A nanobody against the active-site face of a Thermoprotei thioredoxin

The binder covered a largely hydrophobic patch of this thioredoxin from Thermoprotei, taking in the active-site motif, the neighbouring loops with their exposed backbone, and a charged rim to one side.

Target sequence: MPSGVVQLTEANFDEYLGKYPLVIVDFWAEWCMPCKVYAPLFEELAKRYSGRAVFAKVNVDENPSIARRYSIMSIPTTIVFYKGREYERLIGLSPMNMMRLRNIIENLS

Starting nanobody: EVQLVESGGGLVQTGDSLRLSCAASGSLAGLNFMAWFRQAPGKQRELVARVGSDGSTKYADFAKVRFTISRDTAKQTVYLQMSSLRPEDTAVYYCAVDLLYGSYWGQGTQVTVSS

In silico complex, binder last:
Amino acid sequence: MPSGVVQLTEANFDEYLGKYPLVIVDFWAEWCMPCKVYAPLFEELAKRYSGRAVFAKVNVDENPSIARRYSIMSIPTTIVFYKGREYERLIGLSPMNMMRLRNIIENLS
Amino acid sequence: EVQLVESGGGLVQTGDSLRLSCAASGSLAGLNFMAWFRQAPGKQRELVARVGSDGSTKYADFAKVRFTISRDTAKQTVYLQMSSLRPEDTAVYYCAVDLLYGSYWGQGTQVTVSS
């Protein structure tokens, strides 16, 4: 299982969703200030739950087809993929979303 | 939650002018900037121009002379005045806002510049 936050692109996105049962994806862009605030928090979760979930990120400007597929219209957006399917979607930077994400990982891993 | 609706795109000829508009619904509390991005076929999305909450502006090099970003704060609307359009400006143009807790963009408006 990969460690840290993996960068996913159109080339490997489907591979990761098919290979790992729990994949948590941060959708972001360089111009997005709240995404920059979220990034270190997401990395902290990746360390905490290493071996229990794959943590990944997708740059929406570099990967527009992925962003369209999941109708990403705002960022940061975190999608939890369980067994290759969208399980839950957390929109924006909020303490409630961080609590929800931790609970989901505890329950599914 | 913020929704953004772009308008004003269309088919124009080289040398024409065009004004894009983007209306934001919802609260813009915590606004860092409003912006226009564009994406041509086969290319990544790129900044065209942005205007900060303090009124400061930034333009991509290709836009510095020919395009002007402005906003109407009362209407929560941002504009892109484009002049001397070239075929290279053909793209989908997206409006975006960057807020303290989230950043949003619209579905885009197509601009096609024929030779």

All structures and binding outcomes here were computed, not measured. Numbering runs sequentially along each chain rather than by an antibody scheme. Each design was compared with the template, meaning the best design up to that point.

At the start, the nanobody's CDR3 ran past target Met33, Ile75 and Leu93, while its framework Trp105 lay among target Trp31, Val60 and Ile72 to Ile75.

Swapping leucine 99 to tyrosine and serine 103 to glycine probably left the binder holding the target far less tightly. No reliable pose emerged. In the template, Leu99 only grazed target Pro34, but Ser103 sat against target Trp31 and Cys32 and made a backbone hydrogen bond with Ile75. Glycine may have made that stretch too flexible, though either swap could have been responsible.

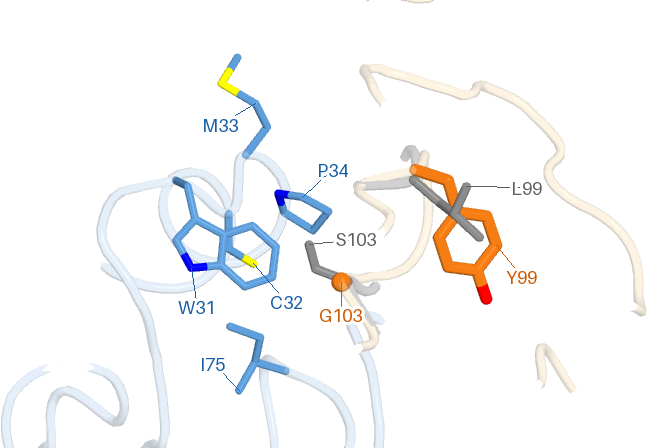
Serine 103 to glycine and leucine 99 to tyrosine near target Trp31, Cys32, Pro34 and Ile75, with old side chains gray, new ones orange and target residues blue. These views use one predicted model apiece and draw its polar contacts as dashes; the text follows the consensus of the predictions, so the two can differ.

With phenylalanine 33 to isoleucine and tyrosine 104 to tryptophan, the predicted hold loosened sharply. Phe33, in CDR1, had rested on target Trp31, and Tyr104 on target Ser74. The variant could not be placed with confidence, and the two effects could not be separated.

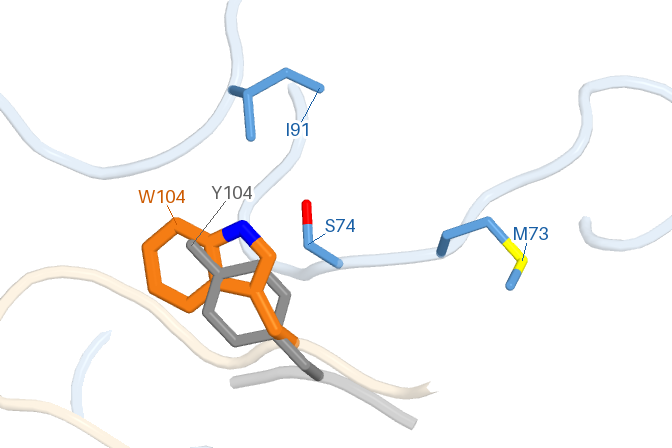
Tyrosine 104 to tryptophan beside target Met73, Ser74 and Ile91.

In silico, leucine 99 to asparagine lowered affinity greatly, leaving no dependable pose. Leucine's slight brush with target Pro34 hardly explains this. Its hydrophobic side chain may instead have helped shape CDR3.

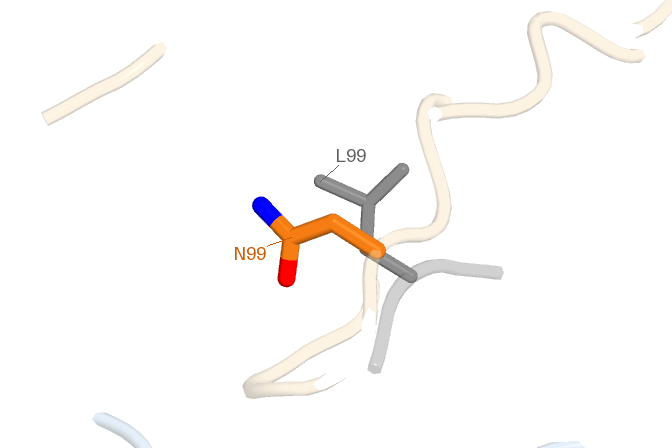
Leucine 99 to asparagine, with no target residue close enough to draw.

When alanine 96 to isoleucine and tyrosine 101 to tryptophan went in, predicted affinity held. Ile96 still met target Trp31, and Trp101 kept the backbone hydrogen bond to target Leu93, which needs no particular side chain. Binder Asn32 and Asp98 gained contact with target Met33, while Phe33 left Trp31 and the framework lost some packing on the rim. The template stayed.

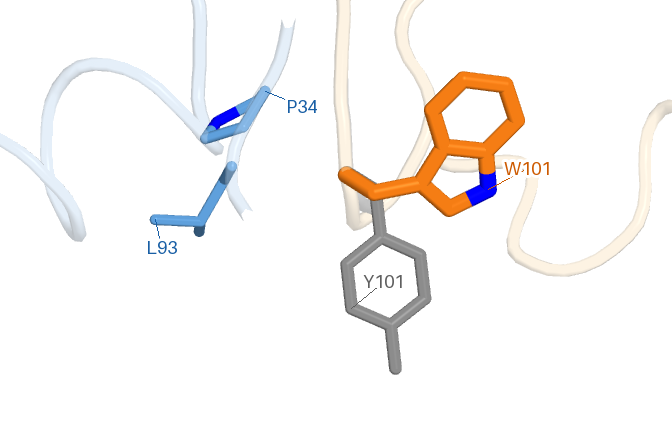
Tyrosine 101 to tryptophan near target Pro34 and Leu93.

The glycine 102 to aspartate variant's computed affinity fell far below the template's, with no trustworthy pose. Gly102 had lain just within reach of target Pro34, Ile75 and Pro76. A carboxylate there would plausibly lose water without finding a compensating charge.

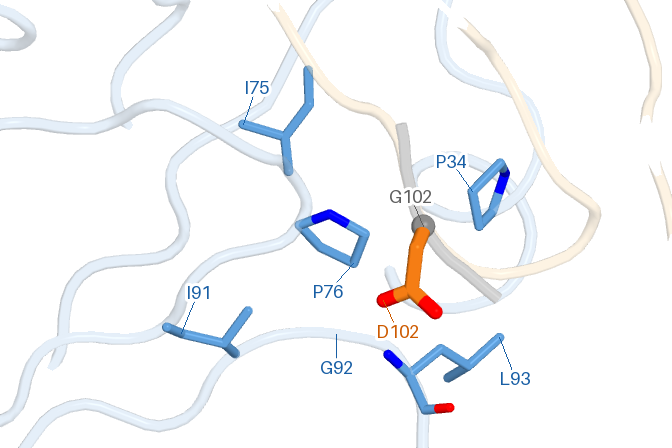
Glycine 102 to aspartate, laid onto the template's pose, among target Pro34, Ile75, Pro76 and Leu93.

With phenylalanine 33 to tyrosine and leucine 99 to serine in place, the binder was predicted to underperform the template. Tyr33 lay on target Met33 instead of Trp31, and Ser99 skimmed Met33 and Pro34. Binder Asp98 gained packing on Met33, but Tyr101 lost its backbone bond to target Leu93 and Trp105 its contact with target Ser74. Those losses may account for the decline.

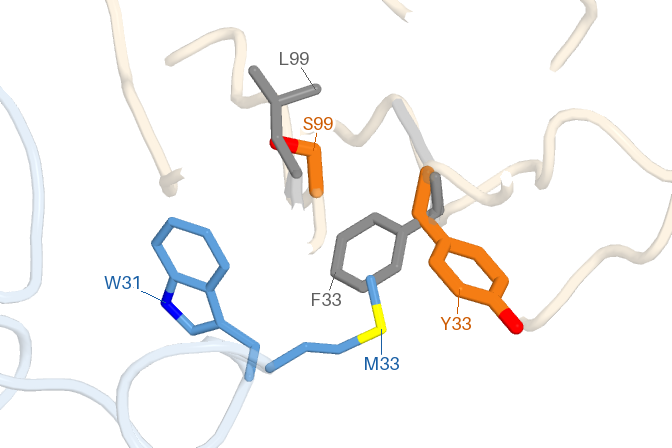
Phenylalanine 33 to tyrosine and leucine 99 to serine, with target Trp31 and Met33.

Phenylalanine 33 to valine probably weakened binding severely, and no convincing complex was found. A short, branched side chain presumably could not replace the ring, either against target Trp31 or in supporting the binder's own loops.

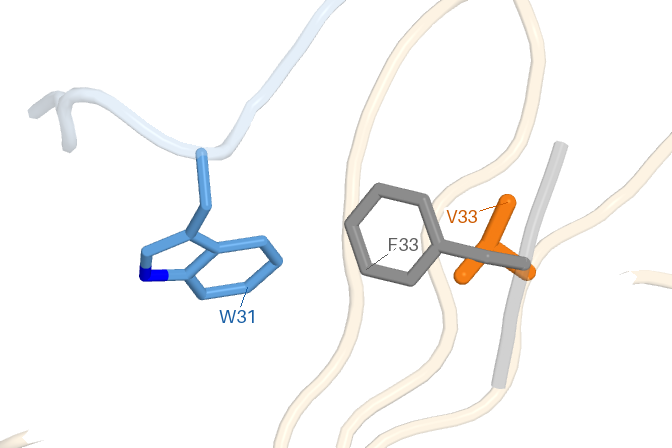
Phenylalanine 33 to valine, laid onto the template's pose, beside target Trp31.

Given leucine 100 to isoleucine, the modelled hold tightened, and this design became the template. Both residues merely brushed target Pro34 and Leu93. Elsewhere, binder Asn32 and Asp98 settled against target Met33, and Gln39 left target Pro64. The benefit seemed indirect, perhaps from β-branching restraining the loop.

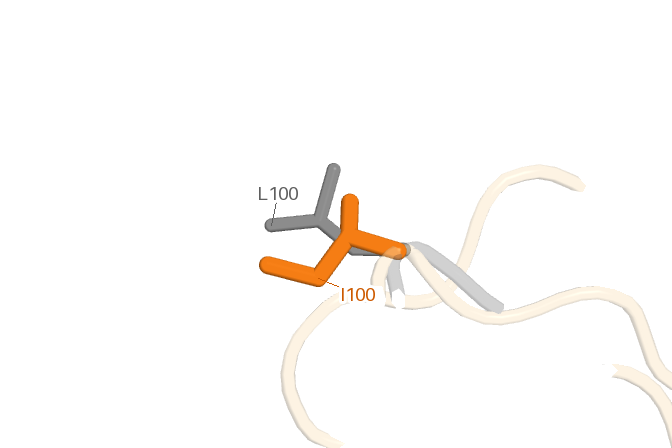
Leucine 100 to isoleucine, with no target residue within drawing range.

In silico, tyrosine 101 to arginine with serine 103 to valine lowered affinity steeply and gave no reliable pose. Both original residues had made backbone hydrogen bonds, to target Leu93 and Ile75 respectively. Valine may have crowded target Trp31 and Cys32, but the arginine's share was unknown.

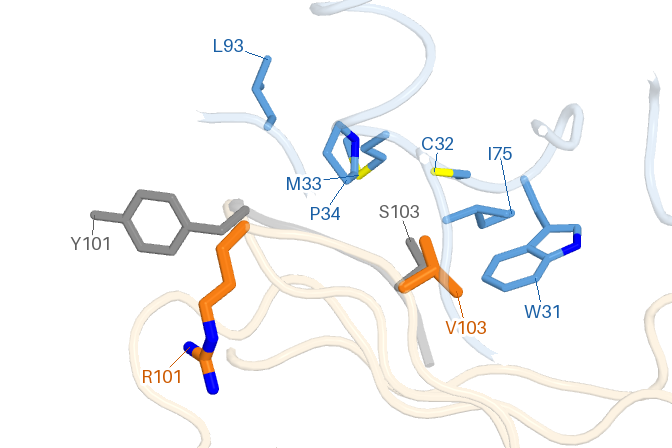
Serine 103 to valine and tyrosine 101 to arginine, laid onto the template's pose, near target Trp31, Cys32, Ile75 and Leu93.

When leucine 99 to serine and tyrosine 104 to leucine were introduced, predicted affinity plunged. The template had touched target Pro34 lightly and Ser74 more fully from these positions, whereas the variant had no credible pose. This fitted a need for Leu99, without clearing the other swap.

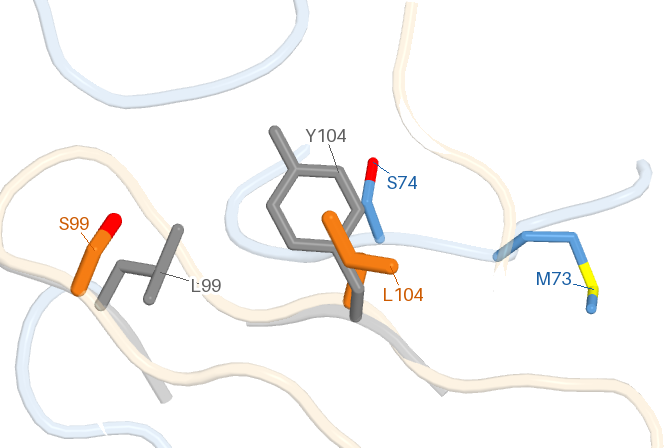
Tyrosine 104 to leucine and leucine 99 to serine, with target Met73 and Ser74.

The tyrosine 104 to asparagine variant's computed affinity was on par with the template's. Asparagine still lay against target Ser74, so the aromatic ring appeared dispensable. Binder Arg45 and Ser103 lost packing on target Asp61 and Cys32 respectively, at no evident net cost. The swap was not kept.

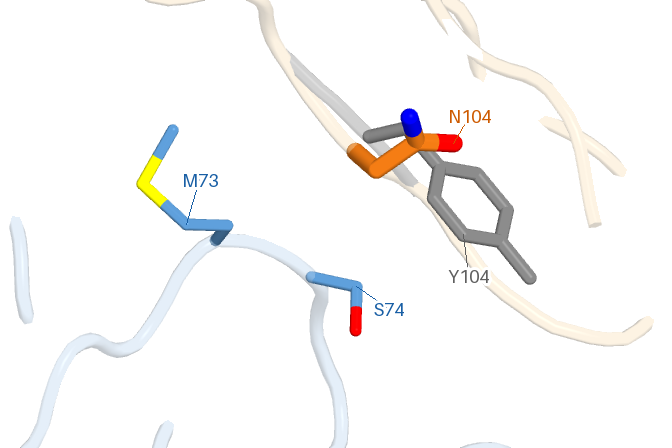
Tyrosine 104 to asparagine beside target Met73 and Ser74.

With aspartate 98 to glutamate and tyrosine 101 to asparagine, the binder matched the template in the prediction. The longer Glu98 preserved the hydrogen bond to target Met33's backbone and also reached Pro34, while Asn101 retained the backbone bond to Leu93. Binder Trp105 gained a hydrogen bond to target Ile72's backbone, but some packing around the active site was lost. The template was unchanged.

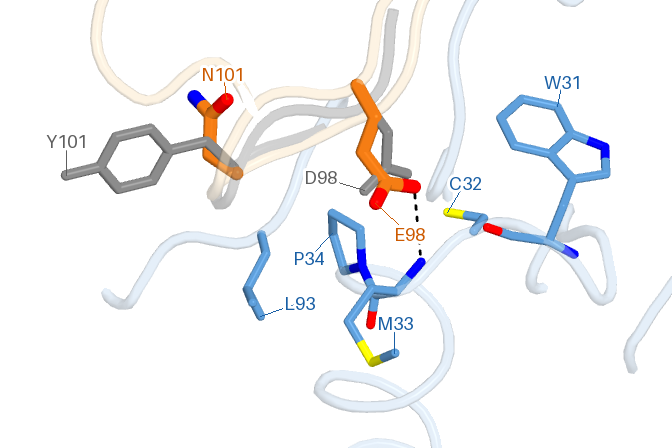
Aspartate 98 to glutamate and tyrosine 101 to asparagine near target Met33, Pro34 and Leu93.

Phenylalanine 33 to tyrosine with aspartate 98 to serine probably left binding much weaker, and the pose was uncertain. Phe33 had been contacting target Trp31 and Met33, and Asp98 bonding to Met33's backbone. A carboxylate suits the exposed amides at the start of a helix, and serine may have been too short to substitute, though the tyrosine could also have contributed.

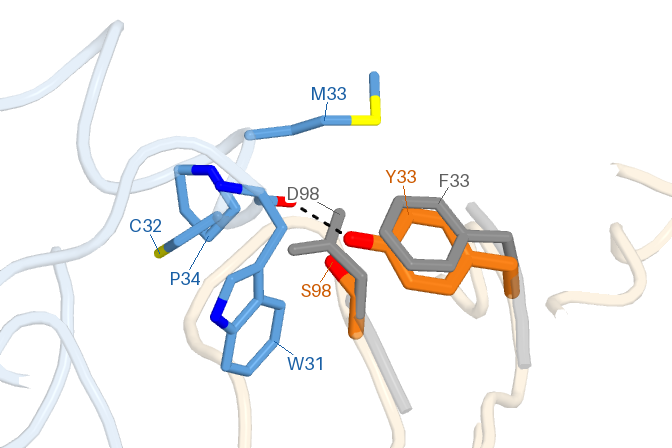
Phenylalanine 33 to tyrosine and aspartate 98 to serine beside target Trp31, Cys32, Met33 and Pro34.

Once isoleucine 100 to arginine and glycine 102 to threonine were present, the predicted hold tightened, and both passed into the template. Arg100 remained peripheral to target Pro34 and Leu93, while Thr102 lay against target Gly92. Binder Tyr101 now packed against target Leu93, Gln39 returned to Pro64, and Arg45 added a backbone bond with Asp61, though Asn32 left Met33. Position 102 evidently had room for a small neutral side chain, but neither swap could be credited alone.

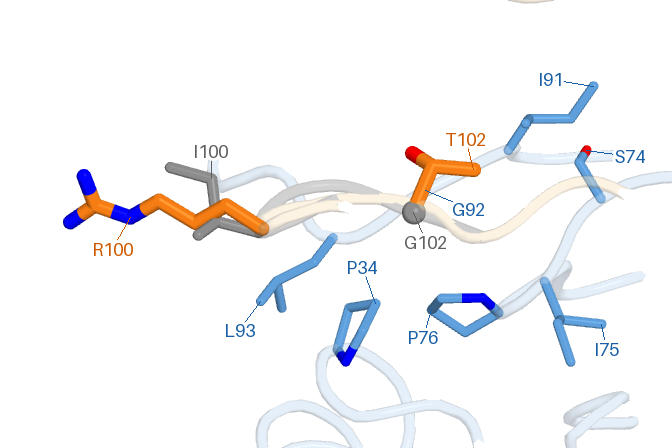
Glycine 102 to threonine and isoleucine 100 to arginine near target Pro34, Ser74, Gly92 and Leu93.

In silico, serine 103 to threonine reduced affinity markedly. Threonine kept both the contact with target Trp31 and the backbone bond to Ile75, but the binder lost its newly gained rim contacts with target Pro64 and Asp61. The extra methyl group may have shifted the binder in a tight spot, although the contacts hardly explained so large a drop.

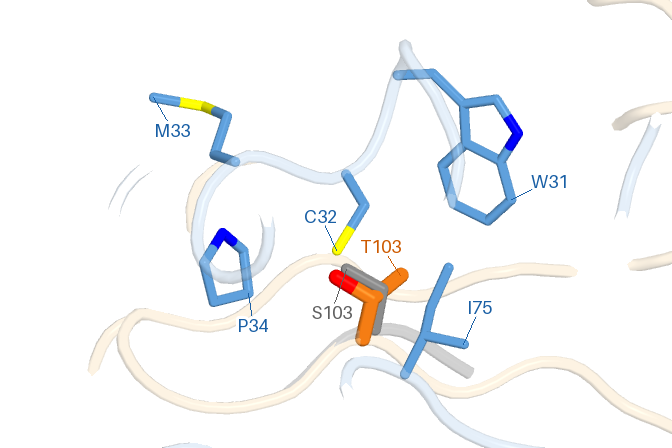
Serine 103 to threonine beside target Trp31, Cys32 and Ile75.

When arginine 100 to asparagine went in, predicted affinity fell heavily. Asn100 still grazed target Pro34 but no longer reached Leu93, and binder Tyr101 lost its packing there too. Leucine, isoleucine and arginine all offer more aliphatic surface, which may have helped seat this end of the loop.

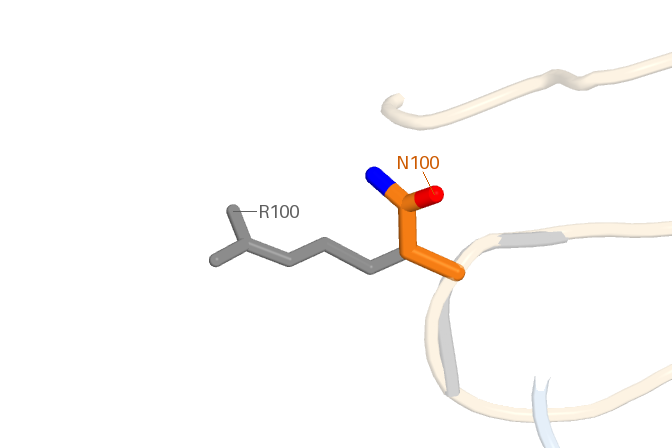
Arginine 100 to asparagine, with no target residue near enough to show.

The tyrosine 104 to proline variant's computed affinity improved over the template's, and the swap was kept. Proline still rested on target Ser74. Binder Gln39 gained a hydrogen bond to target Arg68, while Thr102 gave up its packing on Gly92 and was modelled hydrogen-bonding to Ser74. Proline may have stiffened the backbone between Ser103 and Trp105, both of which pair with the target's main chain.

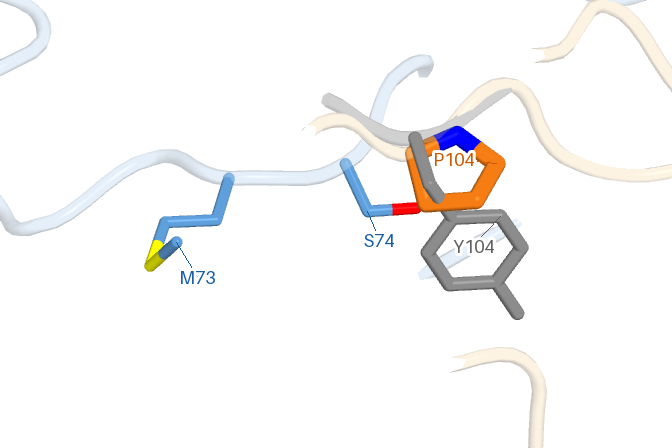
Tyrosine 104 to proline beside target Met73 and Ser74.

That design was the best overall, carrying Arg100, Thr102 and Pro104. It had a confidently modelled interface and was predicted to bind far better than the starting nanobody.

Final sequence: EVQLVESGGGLVQTGDSLRLSCAASGSLAGLNFMAWFRQAPGKQRELVARVGSDGSTKYADFAKVRFTISRDTAKQTVYLQMSSLRPEDTAVYYCAVDLRYTSPWGQGTQVTVSS

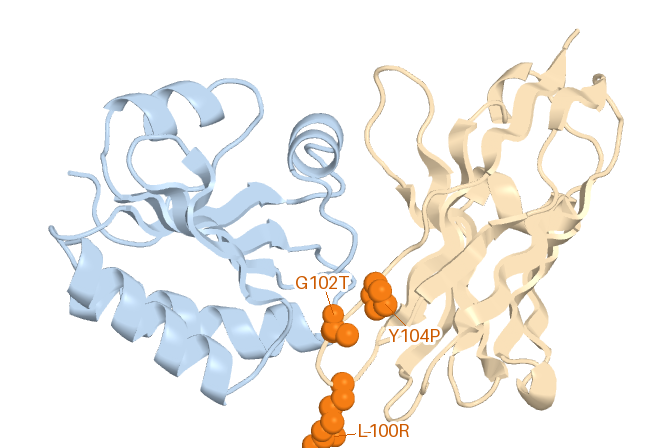
The final complex, with the target pale blue, the binder pale orange and side chains that differ from the start as orange spheres.

For this target, the predictions favored a binder that paired its backbone at 101, 103 and 105 with target Leu93, Ile75 and Met73. They favored serine at 103, phenylalanine at 33 near target Trp31, leucine at 99, and an acidic residue at 98 facing target Met33's backbone. Binder Trp105 on the hydrophobic patch and Arg45 in a salt bridge with target Asp61 also carried the modelled interface, though neither was varied.

Position 101 accepted large or small side chains in paired swaps, and 104 did best with proline. Arginine at 100 and threonine at 102 were favored together. The predictions argued against valine at 33, asparagine at 99 or 100, aspartate at 102, and even the modest extra bulk of threonine at 103.